A phenylalanine on a β-strand, flanked by threonines, lay at the heart of the site on the target, a spondin domain-containing protein from Alistipes. All structures and outcomes described here were computed, and none was measured.

Target sequence: MKRLLTTFAFALAALCISACDSRRQPLFTANPLGAGPVLLTMSAAQIPASHPGLYDTFTTDRTPAGETVLRFTLAGEPVMEARAYGDEIESIEIFGPGVGSTDGIAPGTDVNHLFENGGISQTDNDGRLVITLNGMTYRVSGLGEEGRKKLGKAHAGGVTPRISPQDFDPGAKVTSILIN

Starting minibinder, 63 residues: MIKKTMRVNGQLYVLTITREGNTLTVTLKPLKEPDEDVTVFTEEEAAKIYSKAYEEFVKELNQ

Backbone model:
Amino acid sequence: MKRLLTTFAFALAALCISACDSRRQPLFTANPLGAGPVLLTMSAAQIPASHPGLYDTFTTDRTPAGETVLRFTLAGEPVMEARAYGDEIESIEIFGPGVGSTDGIAPGTDVNHLFENGGISQTDNDGRLVITLNGMTYRVSGLGEEGRKKLGKAHAGGVTPRISPQDFDPGAKVTSILIN
Amino acid sequence: MIKKTMRVNGQLYVLTITREGNTLTVTLKPLKEPDEDVTVFTEEEAAKIYSKAYEEFVKELNQ
Repeated sequence: MKRLLTTFAFALAALCISACDSRRQPLFTANPLGAGPVLLTMSAAQIPASHPGLYDTFTTDRTPAGETVLRFTLAGEPVMEARAYGDEIESIEIFGPGVGSTDGIAPGTDVNHLFENGGISQTDNDGRLVITLNGMTYRVSGLGEEGRKKLGKAHAGGVTPRISPQDFDPGAKVTSILIN
Repeated sequence: MIKKTMRVNGQLYVLTITREGNTLTVTLKPLKEPDEDVTVFTEEEAAKIYSKAYEEFVKELNQ
């Protein structure tokens, strides 16, 4: 009886982890310094050639302006992008799958989770919404019409937008994690 | 073009590094069984191979 209950509880915890992460368990954690083997200030030449659980293909493009853009894919799906001026990585954007932040936030996370944990709405240079939390920046989808009006006014006025969870459509999600 | 057999976490892969214009592409494709006579590289060795290919790529773009 007790051994069966212990085994069931362990199996239930394992199943719960799998069910909660049926959308995929993150294989690597993103933090303000980077994501798995890809780190800020790292040389683009030092990117590991292989991380089959995170990416199976990446391209390195060198622009005429000297920017190096690395695009990572897994099974044909974009998972990460890194940018370097010269040879040092200065920014990383994570689209998924297999990478979540240390706060447990990943592409596909419900936007409400950001607000529940104290995320702060901001406007990027293009007037688009981002939410910051614990040194990480997140792009999100699903901002409704009233939220877009608030965002446009805040951007034009150079002030922080007052976006709340109610400004989003149902099912709005984190679309990417930004590290810079 | 560079093509090498490598092992990651007990599984075999073919590492391919190709260049087309201003783009360097690195691909890892699963391999069930290698031919008996192929050298199998470690992740650390593959990282050095990529690093060298990247440096050559940048040099050629600067010409």

The binder's third strand paired with that target strand, with backbone hydrogen bonds from binder Leu24, Val26 and Leu28 to target Thr60, Phe58 and Asp56, respectively. From the binder's helix, Tyr50 and Tyr54 reached target Ala44, Ala45 and Thr60. Each candidate was made from the incumbent, the best design so far, and compared with it.

After Val26 to Ile and Phe57 to Thr, the binder showed a predicted gain in affinity over the starting design. Ile26 kept valine's backbone bond and packing with target Phe58, while helix position 57 lost its contact with target Arg62. The larger isoleucine may have filled the space beside the strand better, but neither mutation was tested alone. Both were carried forward.

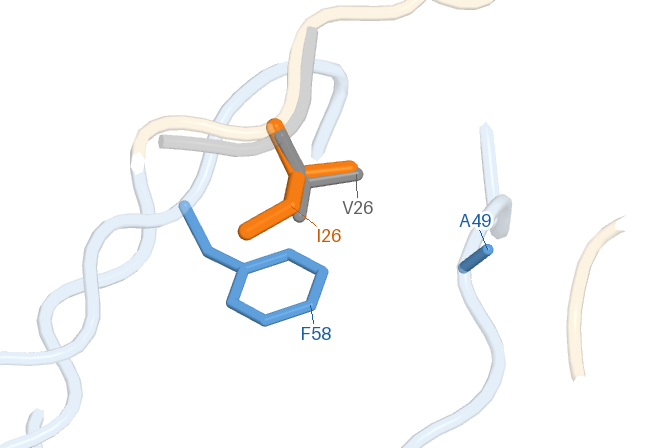
Val26 to Ile near target Ala49 and Phe58, with the old side chain gray, the new one orange and target residues blue. The close-ups each come from a single predicted structure, whose polar contacts are dashed; the text counts only contacts that most of the models share.

Leu15 to Ile and Tyr50 to Lys were evaluated next, giving a far looser predicted binder than the incumbent. Leu15, on the second strand, had touched target Ala49. Tyr50 had hydrogen-bonded to the backbone of target Ala44 and rested against Ala45, Ile47, Phe58 and Thr60. The candidate found no reliable placement, perhaps because a flexible, charged lysine poorly replaced a ring on this largely nonpolar patch.

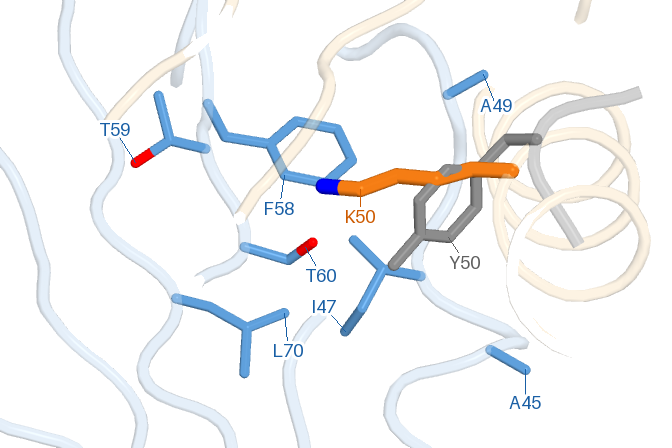
Tyr50 to Lys, overlaid on the earlier pose, with target residues including Ala45, Ile47, Phe58 and Thr60.

With Tyr13 to Phe and Leu28 to Tyr, predicted affinity diminished sharply versus the incumbent. Second-strand Tyr13 and third-strand Leu28 had both leaned on target Pro52, with Leu28 also meeting target Ser50 and Asp56. A ring at position 28 may have crowded this loop, although the modelled complex was too uncertain to tell.

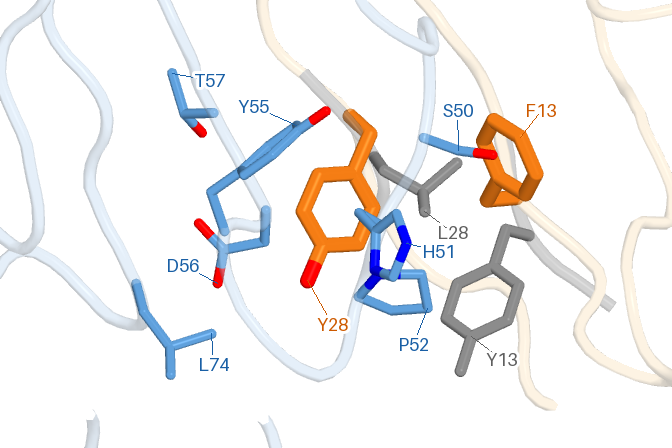
Leu28 to Tyr and Tyr13 to Phe, overlaid on the earlier pose, near target Ser50, Pro52, Tyr55 and Asp56.

Given Leu24 to Val and Glu55 to Asp, the candidate was expected to fall far short of the incumbent in binding. Leu24 had bonded to target Thr60 through its backbone, which valine could also do, and Glu55 on the helix had only grazed target Ala45. No dependable pose emerged, and those contacts did not explain why.

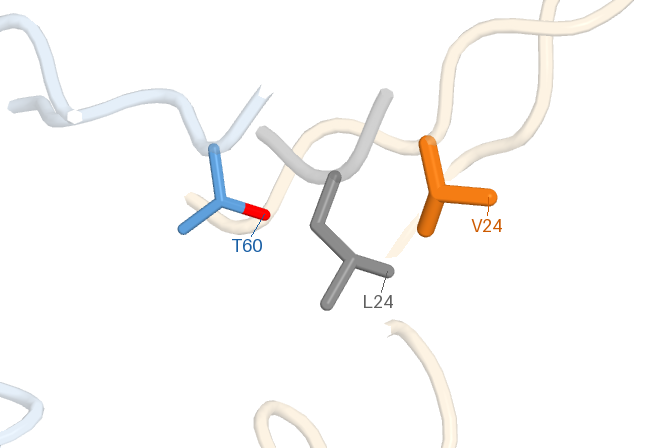
Leu24 to Val, overlaid on the earlier pose, beside target Thr60.

After Leu24 to Val and Thr27 to Val, the binder showed a large predicted loss in affinity, again without a trustworthy pose. Third-strand Thr27 had merely brushed target Asp56 and Thr57. The repeat cast suspicion on position 24, where leucine may have supported the binder's own fold.

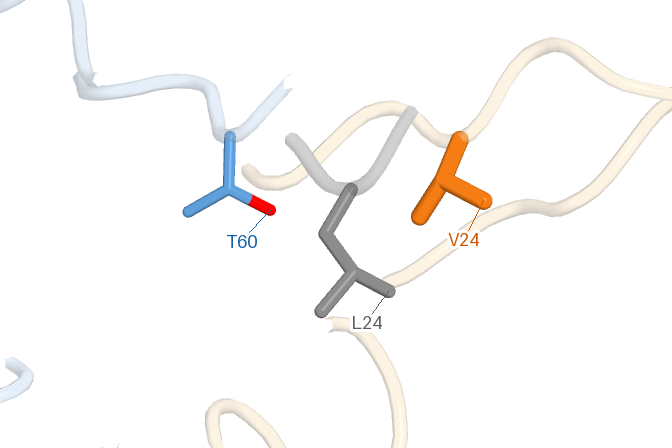
Leu24 to Val and target Thr60, with the candidate superimposed on the earlier pose.

Asn9 to Asp and Leu28 to Asn came under evaluation, and the result was a tighter predicted binder than the incumbent. Loop position 9 made no lasting target contact in either form. Asn28 kept the backbone bond to target Asp56 and gave up leucine's packing on target Pro52 and Asp56, but added hydrogen bonds to target Ser50 and the backbone of Ala49. Binder Ile26 also gained contact with that alanine. A small amide probably suited the loop's polar groups, though its effect was not isolated. This candidate became the incumbent.

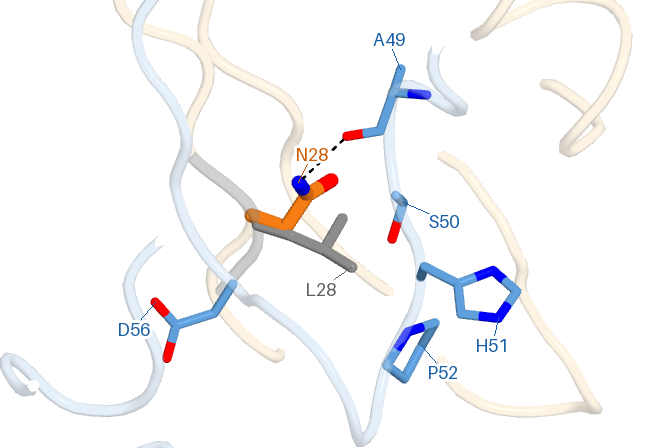
Leu28 to Asn among target Ala49, Ser50, His51, Pro52 and Asp56.

With Tyr13 to Arg and Leu24 to Phe, computed affinity dropped far below the incumbent's, and no convincing complex formed. Arginine removed the ring that had lain on target Pro52, while phenylalanine added bulk where the binder's backbone paired with target Thr60. Either could have been responsible.

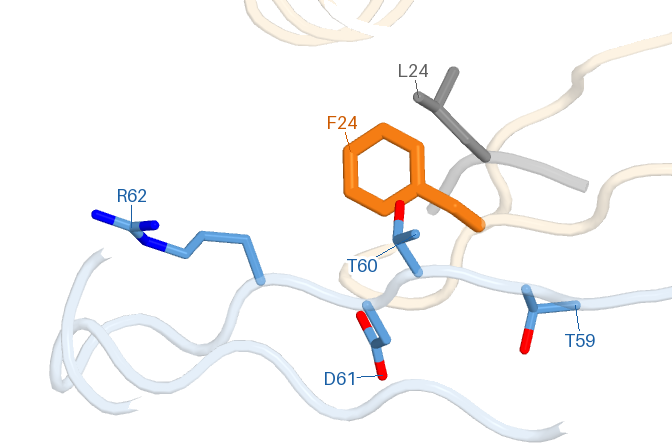
Leu24 to Phe, overlaid on the earlier pose, beside target Thr59, Thr60, Asp61 and Arg62.

Given Lys4 to Tyr and Ser51 to Ile, the candidate was expected to bind far less well than the incumbent. First-strand position 4 had no steady target contact before or after. On the helix, Ser51 had sat against target Ala45 and hydrogen-bonded to its backbone. Isoleucine, bulkier and lacking a hydroxyl, met target Gln46 instead. The binder shifted, and its Asn28 lost the bonds to target Ala49 and Ser50.

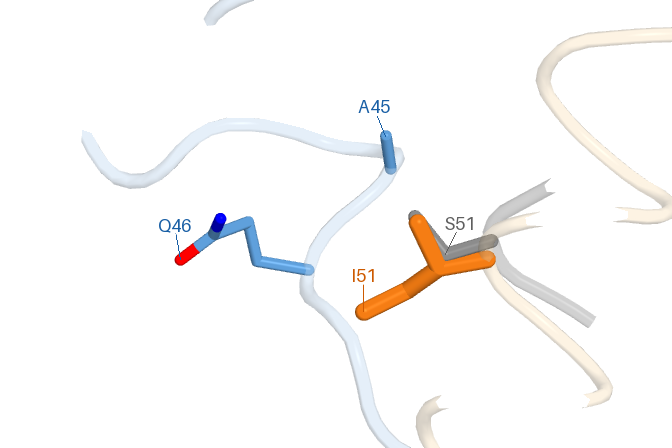
Ser51 to Ile beside target Ala45 and Gln46.

After Arg7 to Asp and Tyr50 to Lys, the binder showed a steep loss in predicted affinity. Position 7, on the first strand, stayed out of the interface. Lys50 left tyrosine's patch around target Ile47 and Phe58 for Pro48. The pose moved, and binder Asn22 lost its backbone pairing with target Arg62.

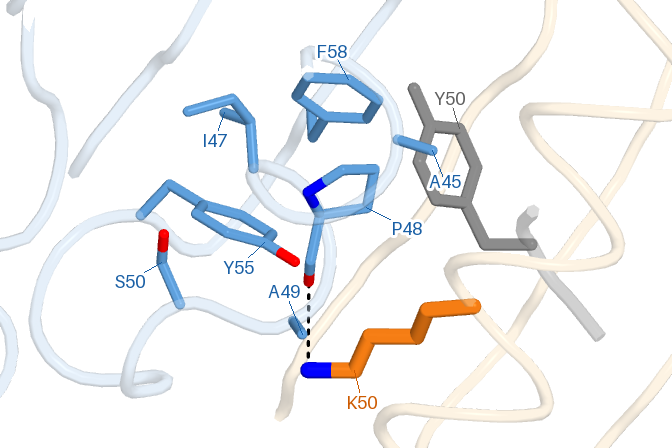
Tyr50 to Lys with target residues including Ala45, Ile47, Pro48 and Phe58.

Evaluation of Asn28 to Phe with Glu55 to Ala gave a much looser modelled binder than the incumbent. Phe28 spread across target Ser50, His51, Pro52, Tyr55 and Asp56 but could not make asparagine's side-chain hydrogen bonds. Ala55 lost only a glancing contact with target Ala45. Broader packing apparently did not make up for the polar bonds.

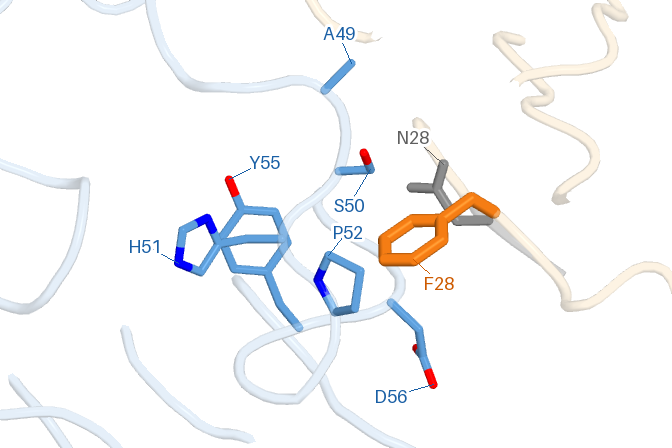
Asn28 to Phe among target Ala49, Ser50, His51, Pro52, Tyr55 and Asp56.

With Tyr50 to Lys and Glu56 to Asp, predicted affinity was greatly diminished versus the incumbent. Binder position 56, on the helix, did not engage the target in either form. Lys50 bonded to the backbone of target Pro48 rather than Ala44, and the displaced binder lost the contacts of its Met6 and Leu15 with target Ser50 and Ala49.

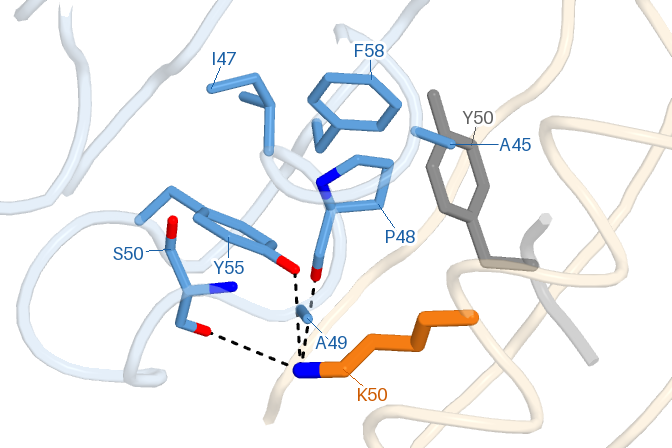
Tyr50 to Lys near target Ile47, Pro48, Ala49 and Phe58.

Given Lys3 to Ile and Ser51 to Ile, the candidate was expected to trail the incumbent in binding by a wide margin, and it could not be placed with confidence. First-strand Lys3 had made no steady target contact, so losing serine's bond to target Ala45 seemed the likelier cause.

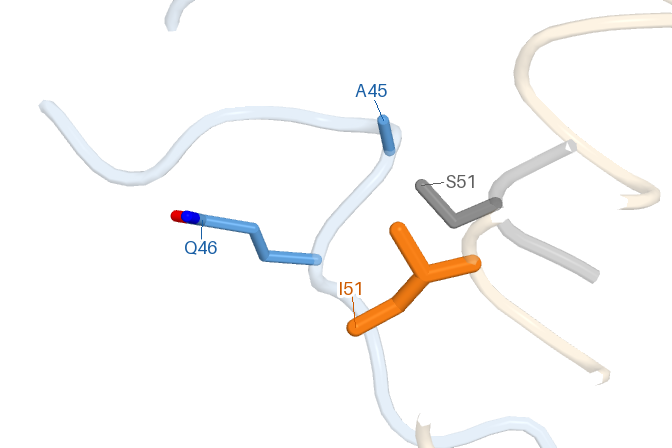
Ser51 to Ile, overlaid on the earlier pose, beside target Ala45 and Gln46.

After Leu15 to Ile and Ser51 to Ile, the binder showed a large loss in computed affinity. Ile15 no longer reached target Ala49, and Ile51 touched target Ala45 without a hydrogen bond. Ile51 had now fared badly alongside three different mutations, suggesting that this spot needed a small, polar side chain.

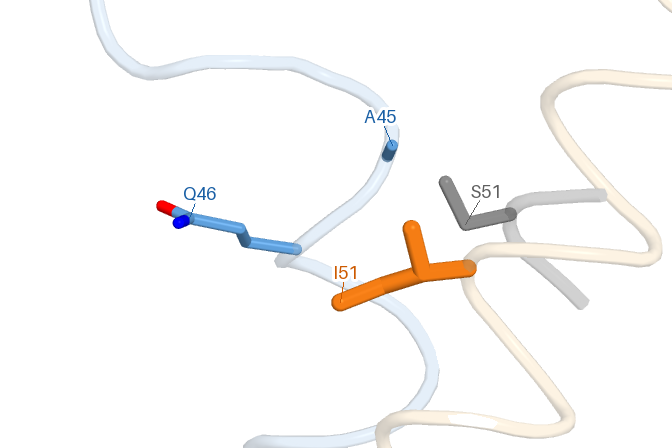
Ser51 to Ile with target Ala45 and Gln46.

Lys48 to Ala and Tyr50 to Lys were evaluated together, yielding a far weaker predicted binder than the incumbent. Binder position 48, on the helix, remained outside the interface. Lys50 again settled on target Pro48 in a shifted pose, and a new bond from binder Asp9 to target His51 evidently did not compensate.

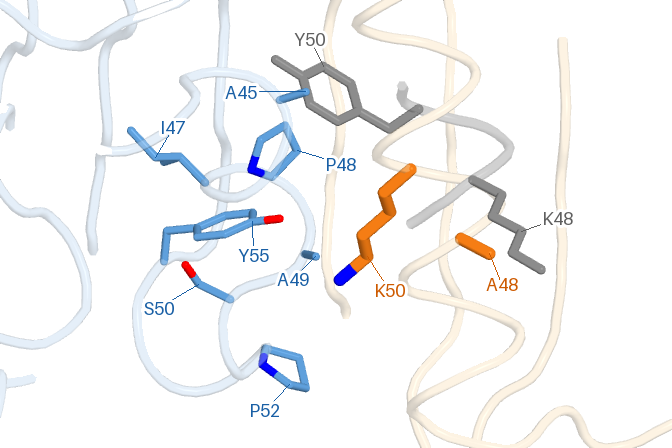
Tyr50 to Lys and Lys48 to Ala, with target residues including Ala45, Ile47, Pro48 and Ala49.

With Asn28 to Tyr and Tyr50 to Ala, predicted affinity fell far below the incumbent's. Tyr28 still hydrogen-bonded to the target loop at Ala49 and Ser50, but Ala50 touched only target Ala49, abandoning Ala45, Ile47, Phe58 and Thr60. The missing ring was a plausible cause, although bulk at position 28 may have contributed.

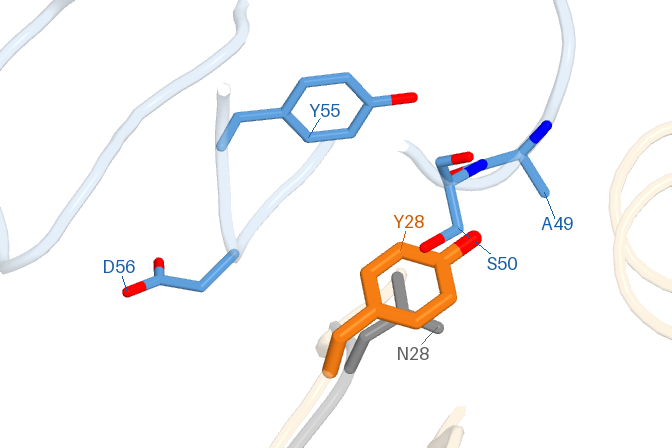
Asn28 to Tyr among target Ala49, Ser50, Tyr55 and Asp56.

The best design overall was the sixth candidate, carrying Asn9 to Asp, Val26 to Ile, Leu28 to Asn and Phe57 to Thr. It was predicted to bind far better than the starting design, with a confidently modelled interface.

Final sequence: MIKKTMRVDGQLYVLTITREGNTLTITNKPLKEPDEDVTVFTEEEAAKIYSKAYEETVKELNQ

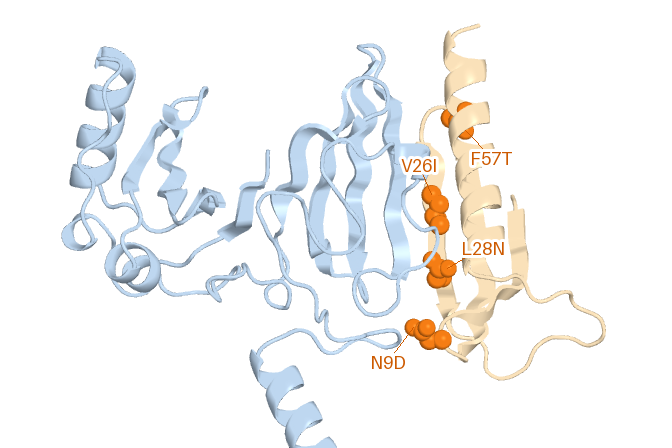
The final complex, with the target pale blue, the binder pale orange and side chains that differ from the start as orange spheres.

The predictions favored a binder whose backbone, at positions 22, 24, 26 and 28, paired with target Arg62, Thr60, Phe58 and Asp56. Along that stretch they favored leucine at 24, an aliphatic side chain such as isoleucine at 26 against target Phe58 and Ala49, and a compact amide at 28 to bond with target Ala49 and Ser50. On the binder's helix, they favored Tyr50 covering target Ile47 and Phe58, little Ser51 bonding to target Ala45, and Tyr54 bonding to target Thr68 and Asp87, though Tyr54 was never varied. Binder Met6, Val8, Tyr13 and Leu15 supplied packing on the target loop.

Because mutations came in pairs, the firmest warnings were the repeated ones: the predictions disfavored lysine at binder position 50, isoleucine at 51 or 15, aromatic rings at 28, and replacing Leu24 with valine or phenylalanine.